User: A tryptophan sits beside a proline on a strand of my target, a TOBE domain protein from Mycobacterium. How does my nanobody meet that surface?

Target sequence: MAGFIGSPAMNLFTLPLVDSAVSLGDWPVAVPREIAGAAGEVVVGVRPEHFEVGGLGVEMEVDVVEELGADAYLYGRITGSGKVIDAPIVARADGRNPPARGSRVRLHPEPGHVHFFGVDGRRLC

Starting nanobody: QVQLVESGGGLVQAGGSLRLSCAASGSISNALMIGWYRQAPGKQRELVAAILKGGRTQYADSVKGRFTLSRDNAKNTVYLQMNSLKPEDTAVYYCNVLLSRDYWGQGTQVTVSS

In silico complex, binder last:
């Protein structure tokens, strides 16, 4: 039986650092104090399974839904207010009643599951 | 340094209401976000309600229309009014405030009996 042997890659967003936070669309994400004094931009990484999909967070328009039984993967773009990102996004959702293609959902990163990198590729934490 | 203390949890029958309070030891008027999370046994912690800077509120789909988040900046207190409670709302509820960093409360237990 062929099984699923991989998952979508981590989402990466290059975002301006303002007042110890970055904004994913209109959703604030805290940046650890250890790197709050870094350069003007940071790269924020969030794995698809570490977004919470629901009514909270940045708005995403769903372009494709890949249903894998108990899980579904949503592929789309961040929409709504804010001009800091216009990038593809992938998130895992409940596969039993996934959002429909063409719909809009909100999602936010789980606390403690956000990764930070410099724009030069160095991991910041 | 800000400390958050939740209160107002308890045991309630399905269909009932509770109001949770989160008292902050310092000013929260400049918070980037204030929210309530919950965690049921064996489940991941989930955000249920948030107030963003500027006052806009958002709610998880599972609680929209039943829960109302509000705050009183003069008292440095955040409230979560929970109506039409269901057994599925049973969890420990945590207050979270994002200022220069995330601050978390110790949590308050909410138990909804059928």

Expert: All structures and binding outcomes here are computed predictions, with no experiment behind them. Numbering is sequential along each chain, not by an antibody scheme.

That tryptophan is the target's W27, and the binder's M33 in CDR1, L47 in the framework and L52 in CDR2 gather around it. The neighbouring target P28 meets binder L32, M33 and, from CDR3, L98. Binder Y37 and W104 rest against target P111, while binder R56 forms a salt bridge with target D26.

User: How would you categorise Q58K, in the binder's CDR2: affinity-enhancing, affinity-reducing or affinity-neutral?

Expert: Affinity-neutral, by prediction. Q58 lies against target L56 and R106 and hydrogen-bonds to the backbone of G57. Lysine trades all of that for a salt bridge with target D26. Other contacts shift too: binder Y37 gains a hydrogen bond to target H108, for example, while binder L52 leaves W27. Gains and losses seem to cancel, so the starting design remains the parent sequence, the best so far and the base for the next edit.

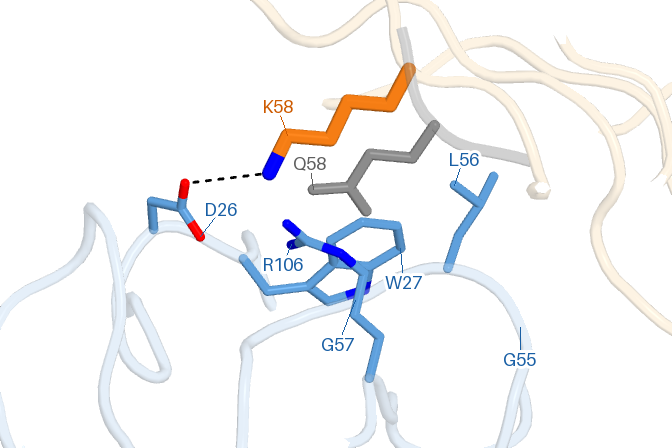
Q58K near target D26, L56, G57 and R106, with the old side chain gray, the new one orange and target residues blue. Only one of the repeated predictions is pictured each time, with dashes for its possible hydrogen bonds; a bond that most other predictions lack is treated as absent in the text.

User: Might the L52V variant, also in CDR2, be expected to bind the target more poorly?

Expert: No; it should bind better. Leucine touches target W27, whereas valine meets both W27 and P28. The shorter, beta-branched side chain may fit these adjacent rings more snugly, and the gain comes even though binder R56 loses its salt bridge to target D26. L52V enters the parent sequence.

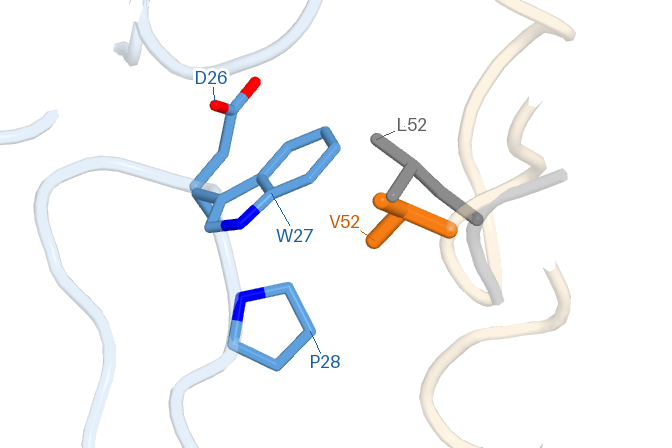
L52V beside target D26, W27 and P28.

User: Is L98Y, in CDR3, expected to increase the binder's affinity?

Expert: No; a large decrease is expected. L98 sits against target P28 and A30, a small nonpolar patch. With tyrosine the complex cannot be modelled reliably, so there are no new contacts to read. The ring may be too bulky for the space. L98 stays.

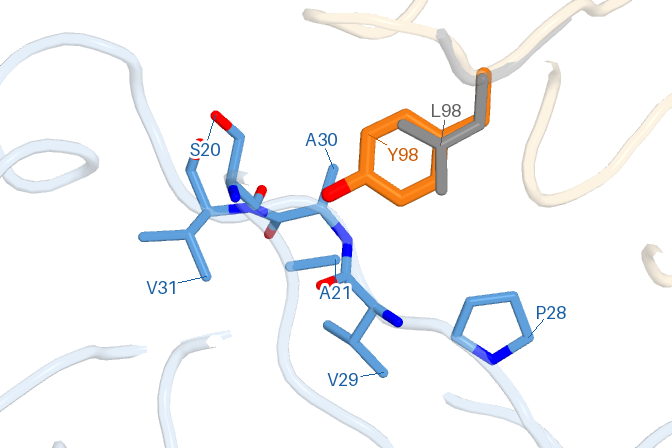
L98Y laid onto the earlier design's pose, near target A21, P28, V29 and A30.

User: Which category does L98F fall into: enhancing, reducing or neutral?

Expert: It is predicted to be strongly affinity-reducing. Leucine's fit against target P28 and A30 again gives way to an uncertain binding mode. Phenylalanine lacks tyrosine's hydroxyl, which suggests that the ring itself is the trouble. The edit is dropped.

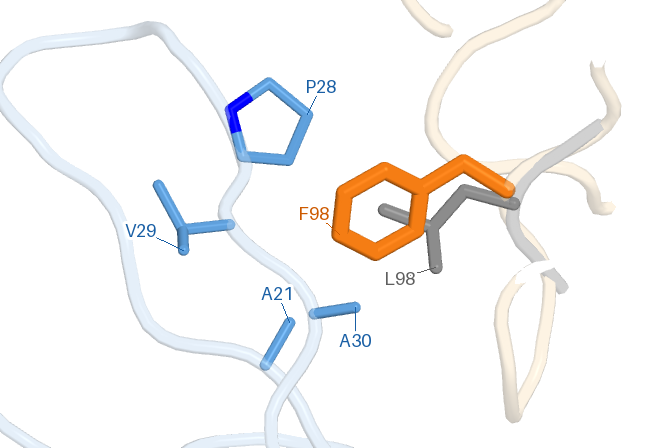
L98F laid onto the earlier design's pose, with target A21, P28, V29 and A30.

User: Might L98W bind more poorly than the parent sequence?

Expert: Yes, much poorer binding is expected. No dependable placement emerges with tryptophan either. The likely reading is that the space by target P28 and A30 accepts leucine but not a large, rigid aromatic group. The parent sequence is unchanged.

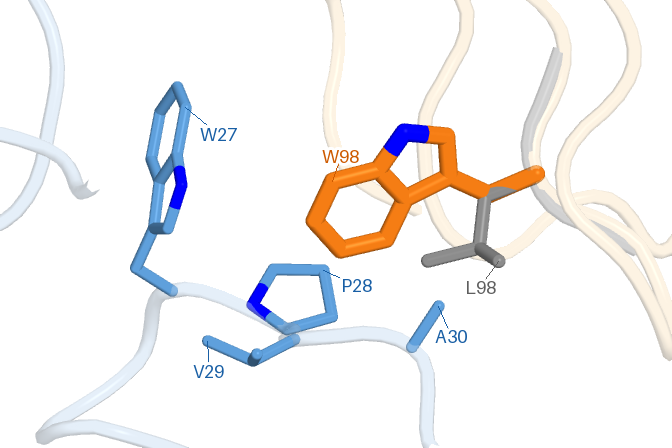
L98W laid onto the earlier design's pose, along target W27 to A30.

User: Is L98D expected to raise affinity?

Expert: No; little change is expected. Aspartate gives up target P28 and only grazes A30, and binder M33 also loses P28. However, binder L32 picks up target A21 and A30, and binder Q58 reaches W27, which may compensate. Position 98 apparently tolerates lost packing better than added bulk. Leucine is retained.

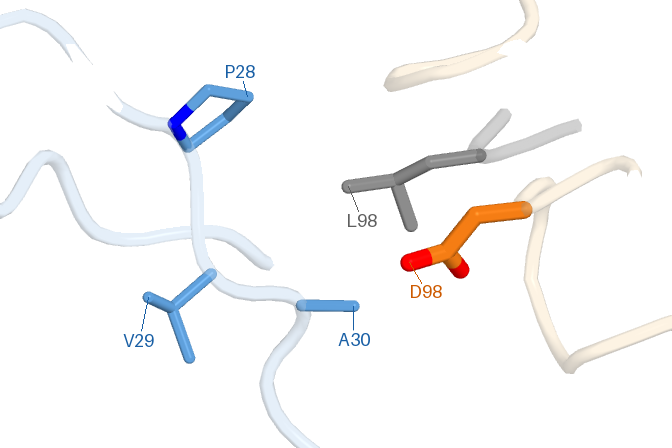
L98D beside target P28, V29 and A30.

User: How would you categorise R56K, in CDR2?

Expert: Affinity-enhancing, in the prediction. In the parent sequence, binder R56 no longer pairs with target D26 and lies close to the positive target R106. Lysine is also positive, but makes no lasting contact with the target, so the benefit plausibly comes from easing that repulsion. R56K is carried forward with L52V.

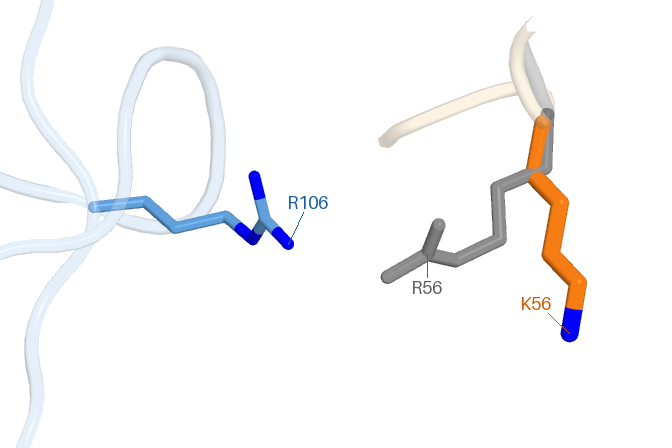
R56K with target R106.

User: Might A31V, in CDR1, be expected to weaken binding?

Expert: No; binding should be similar. Neither alanine nor valine engages the target consistently here, so the extra nonpolar surface presumably has nothing to bury itself against. A31 stays.

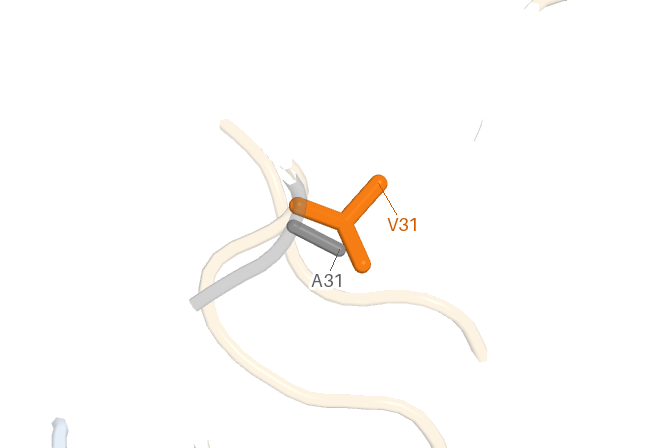
A31V, with no target residue near enough to be drawn.

User: Is Q58E expected to increase affinity for the target?

Expert: No; a large decrease is expected. Glutamate keeps glutamine's contact with target L56 and its hydrogen bond to the G57 backbone, and turns the packing against R106 into a salt bridge. Binder L47 even gains a backbone hydrogen bond to target E52. These favorable-looking contacts do not explain the loss. The cost of stripping water from a carboxylate, or of bringing it near target D26, is only a conjecture. Q58 is kept.

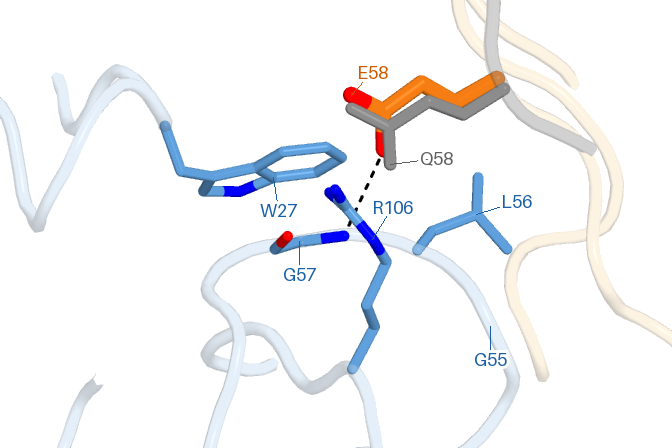
Q58E among target W27, L56, G57 and R106.

User: Is M33R, in the binder's CDR1, enhancing, reducing or neutral?

Expert: It is modelled as affinity-enhancing. Methionine lies against target W27 and P28. Arginine still covers W27 and now hydrogen-bonds to the backbone of P28, while binder A50 also comes into contact with W27. Arginine probably suits this spot because its long side chain can lie along the indole ring while its tip donates a hydrogen bond to a carbonyl oxygen. M33R joins the parent sequence.

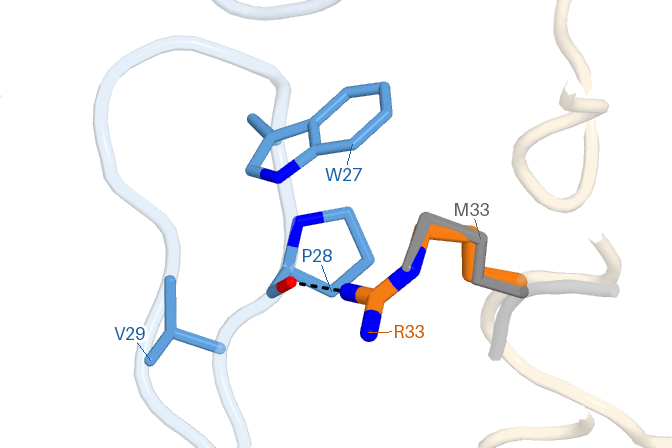
M33R against target W27, P28 and V29.

User: Might the D102L variant, in CDR3, bind more poorly?

Expert: No; predicted binding is about the same. Aspartate only brushes target A30, whereas leucine settles against it, and binder R101 now leans on the target's R33. The added contact brings no clear benefit, perhaps because it lies at the rim of the interface. The edit is not adopted.

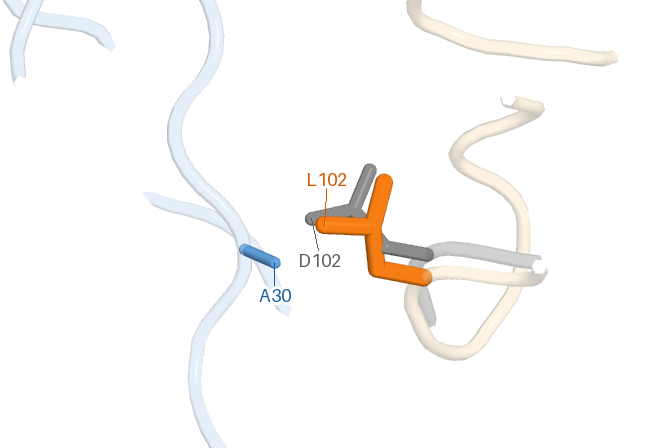
D102L next to target A30.

User: Is an increase in affinity expected from R33E in the binder?

Expert: No; a steep decrease is expected. Arginine provides packing against target W27 and the hydrogen bond to P28, and with glutamate no trustworthy arrangement of the complex is found. Glutamate is shorter, oppositely charged and unable to donate to a backbone carbonyl, any of which could contribute. The binder keeps R33.

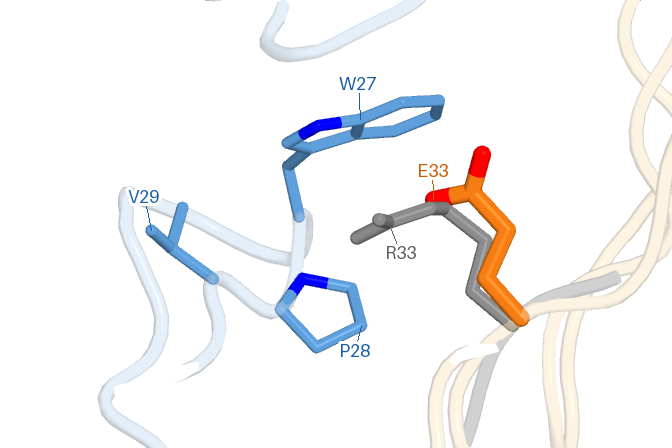
Binder R33E laid onto the earlier design's pose, by target W27, P28 and V29.

User: How does S100T, in CDR3, classify?

Expert: As affinity-neutral, by prediction. Serine and threonine both just skim target S20, so the added methyl group seems to find little to do. S100 remains.

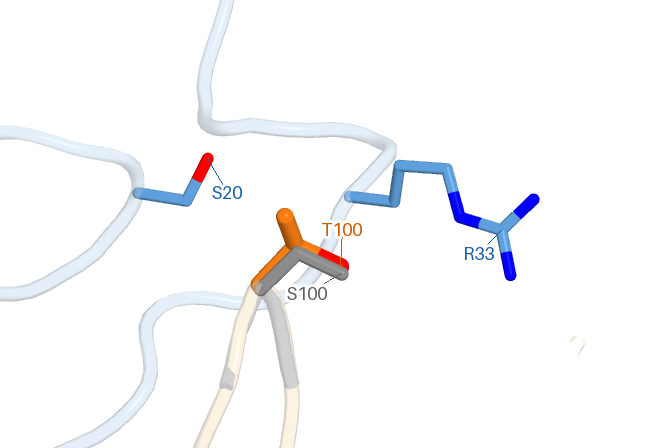
S100T near target S20 and R33.

User: Might Y59N, in CDR2, be expected to give poorer binding?

Expert: No; binding should be similar. Tyrosine makes only glancing contact with the target loop at G55 and L56, and asparagine does the same. The aromatic ring appears to add little to the interface. The parent sequence stands.

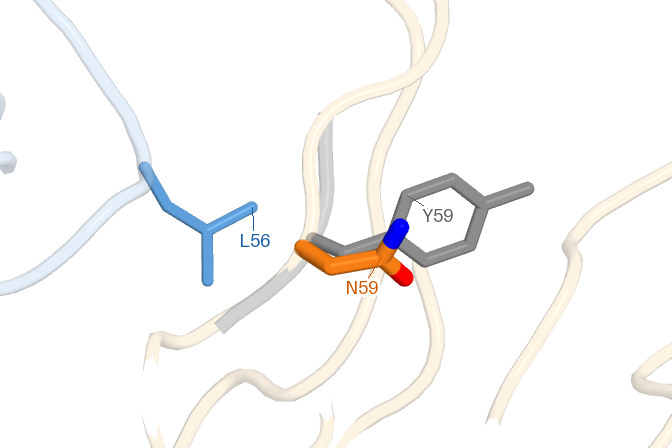
Y59N beside target L56.

User: Is the binder edit R33H expected to increase affinity?

Expert: No; a large drop is expected. Histidine still rests on target W27 but lacks arginine's hydrogen bond to the P28 backbone. Together with the methionine and glutamate variants, this trial suggests that touching W27 is only part of the job, and that reaching P28, ideally with a hydrogen-bond donor, matters too. Arginine stays.

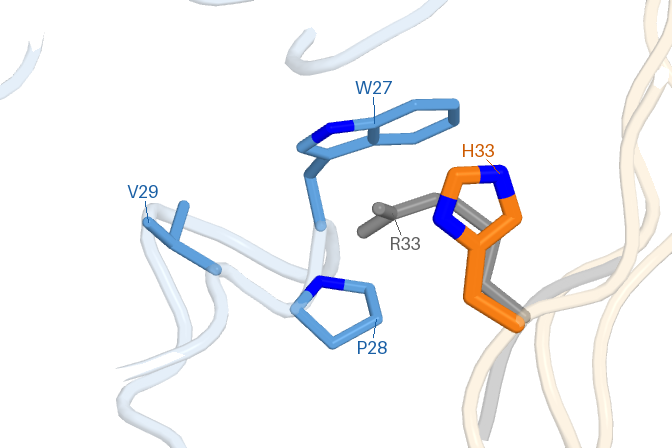
Binder R33H with target W27, P28 and V29.

User: Which category fits D102G?

Expert: Affinity-reducing, as computed. Aspartate and glycine each make marginal contact with target A30, so the contacts leave this unexplained. Since leucine is tolerated, losing the charge is an unlikely cause; glycine may instead make CDR3 too flexible. D102 is retained.

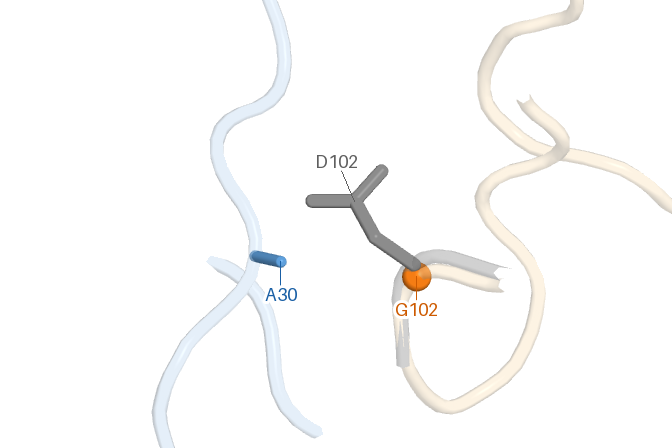
D102G next to target A30.

User: Might the Y59M variant bind less well?

Expert: No; similar binding is predicted. Like tyrosine, methionine hardly reaches target G55 and L56. With aromatic, polar and flexible nonpolar side chains faring alike, this position looks permissive. Y59 stays.

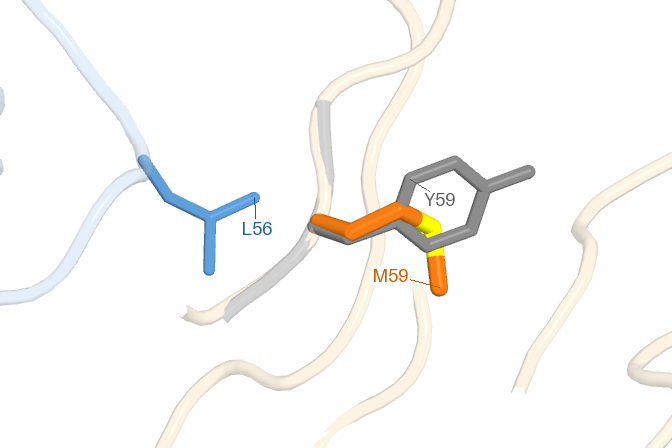
Y59M beside target L56.

User: Is A50V, in CDR2, expected to strengthen binding?

Expert: No; no real change is expected. Alanine contacts target W27, and valine keeps that contact while extending to L56. There seems to be room for a slightly larger group, but no clear reward for filling it. A50 is kept.

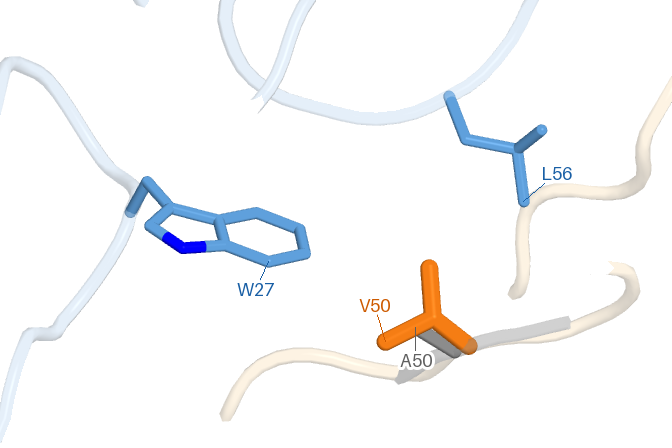
A50V with target W27 and L56.

User: How would you categorise R101E, in CDR3?

Expert: Affinity-neutral, according to the prediction. Binder R101 sits near the like-charged target R33. Glutamate removes that pairing but scarcely touches the target arginine and forms no salt bridge. Water may screen the charges here, leaving little to gain from reversing one. The parent sequence keeps R101.

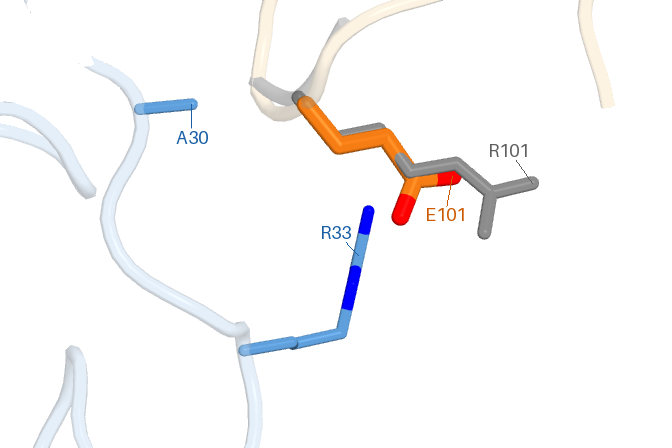
R101E near target A30 and R33.

User: Which design comes out best overall?

Expert: The one carrying M33R, L52V and R56K: QVQLVESGGGLVQAGGSLRLSCAASGSISNALRIGWYRQAPGKQRELVAAIVKGGKTQYADSVKGRFTLSRDNAKNTVYLQMNSLKPEDTAVYYCNVLLSRDYWGQGTQVTVSS

It is predicted to bind far better than the starting nanobody, although confidence in its modelled interface is moderate.

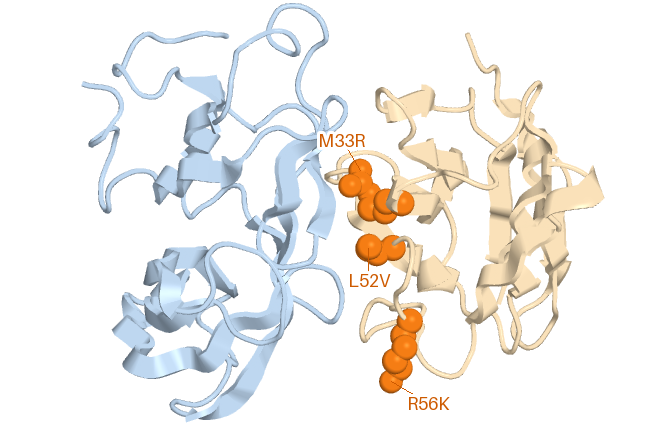
The whole final complex, with the target pale blue, the binder pale orange and the side chains that differ from the start as orange spheres.

User: What does this target want from a binder?

Expert: The predictions favor a close fit around target W27 and P28. At binder position 33 they prefer arginine, which can both cover the tryptophan and hydrogen-bond to the proline's backbone. At 52 they prefer a compact valine that touches both rings, and at 50 a small nonpolar residue is enough. Binder L32 and the framework residues Y37, L47 and W104 supply further packing, though no trial tests them.

Near target R106, the predictions favor lysine over arginine at binder position 56, apparently because it keeps clear of the like charge. Position 58 accepts glutamine or lysine, and position 98 accepts leucine or aspartate, both of modest size.

They disfavor aromatic rings at binder position 98, glutamate or histidine at 33, glycine at 102, and glutamate at 58 despite its salt bridge. The edits tried at 31, 59, 100 and 101 make little predicted difference. An extra contact alone is a poor guide here: the modelled gains go with fitting the tryptophan and proline and with moving positive charge away from target R106.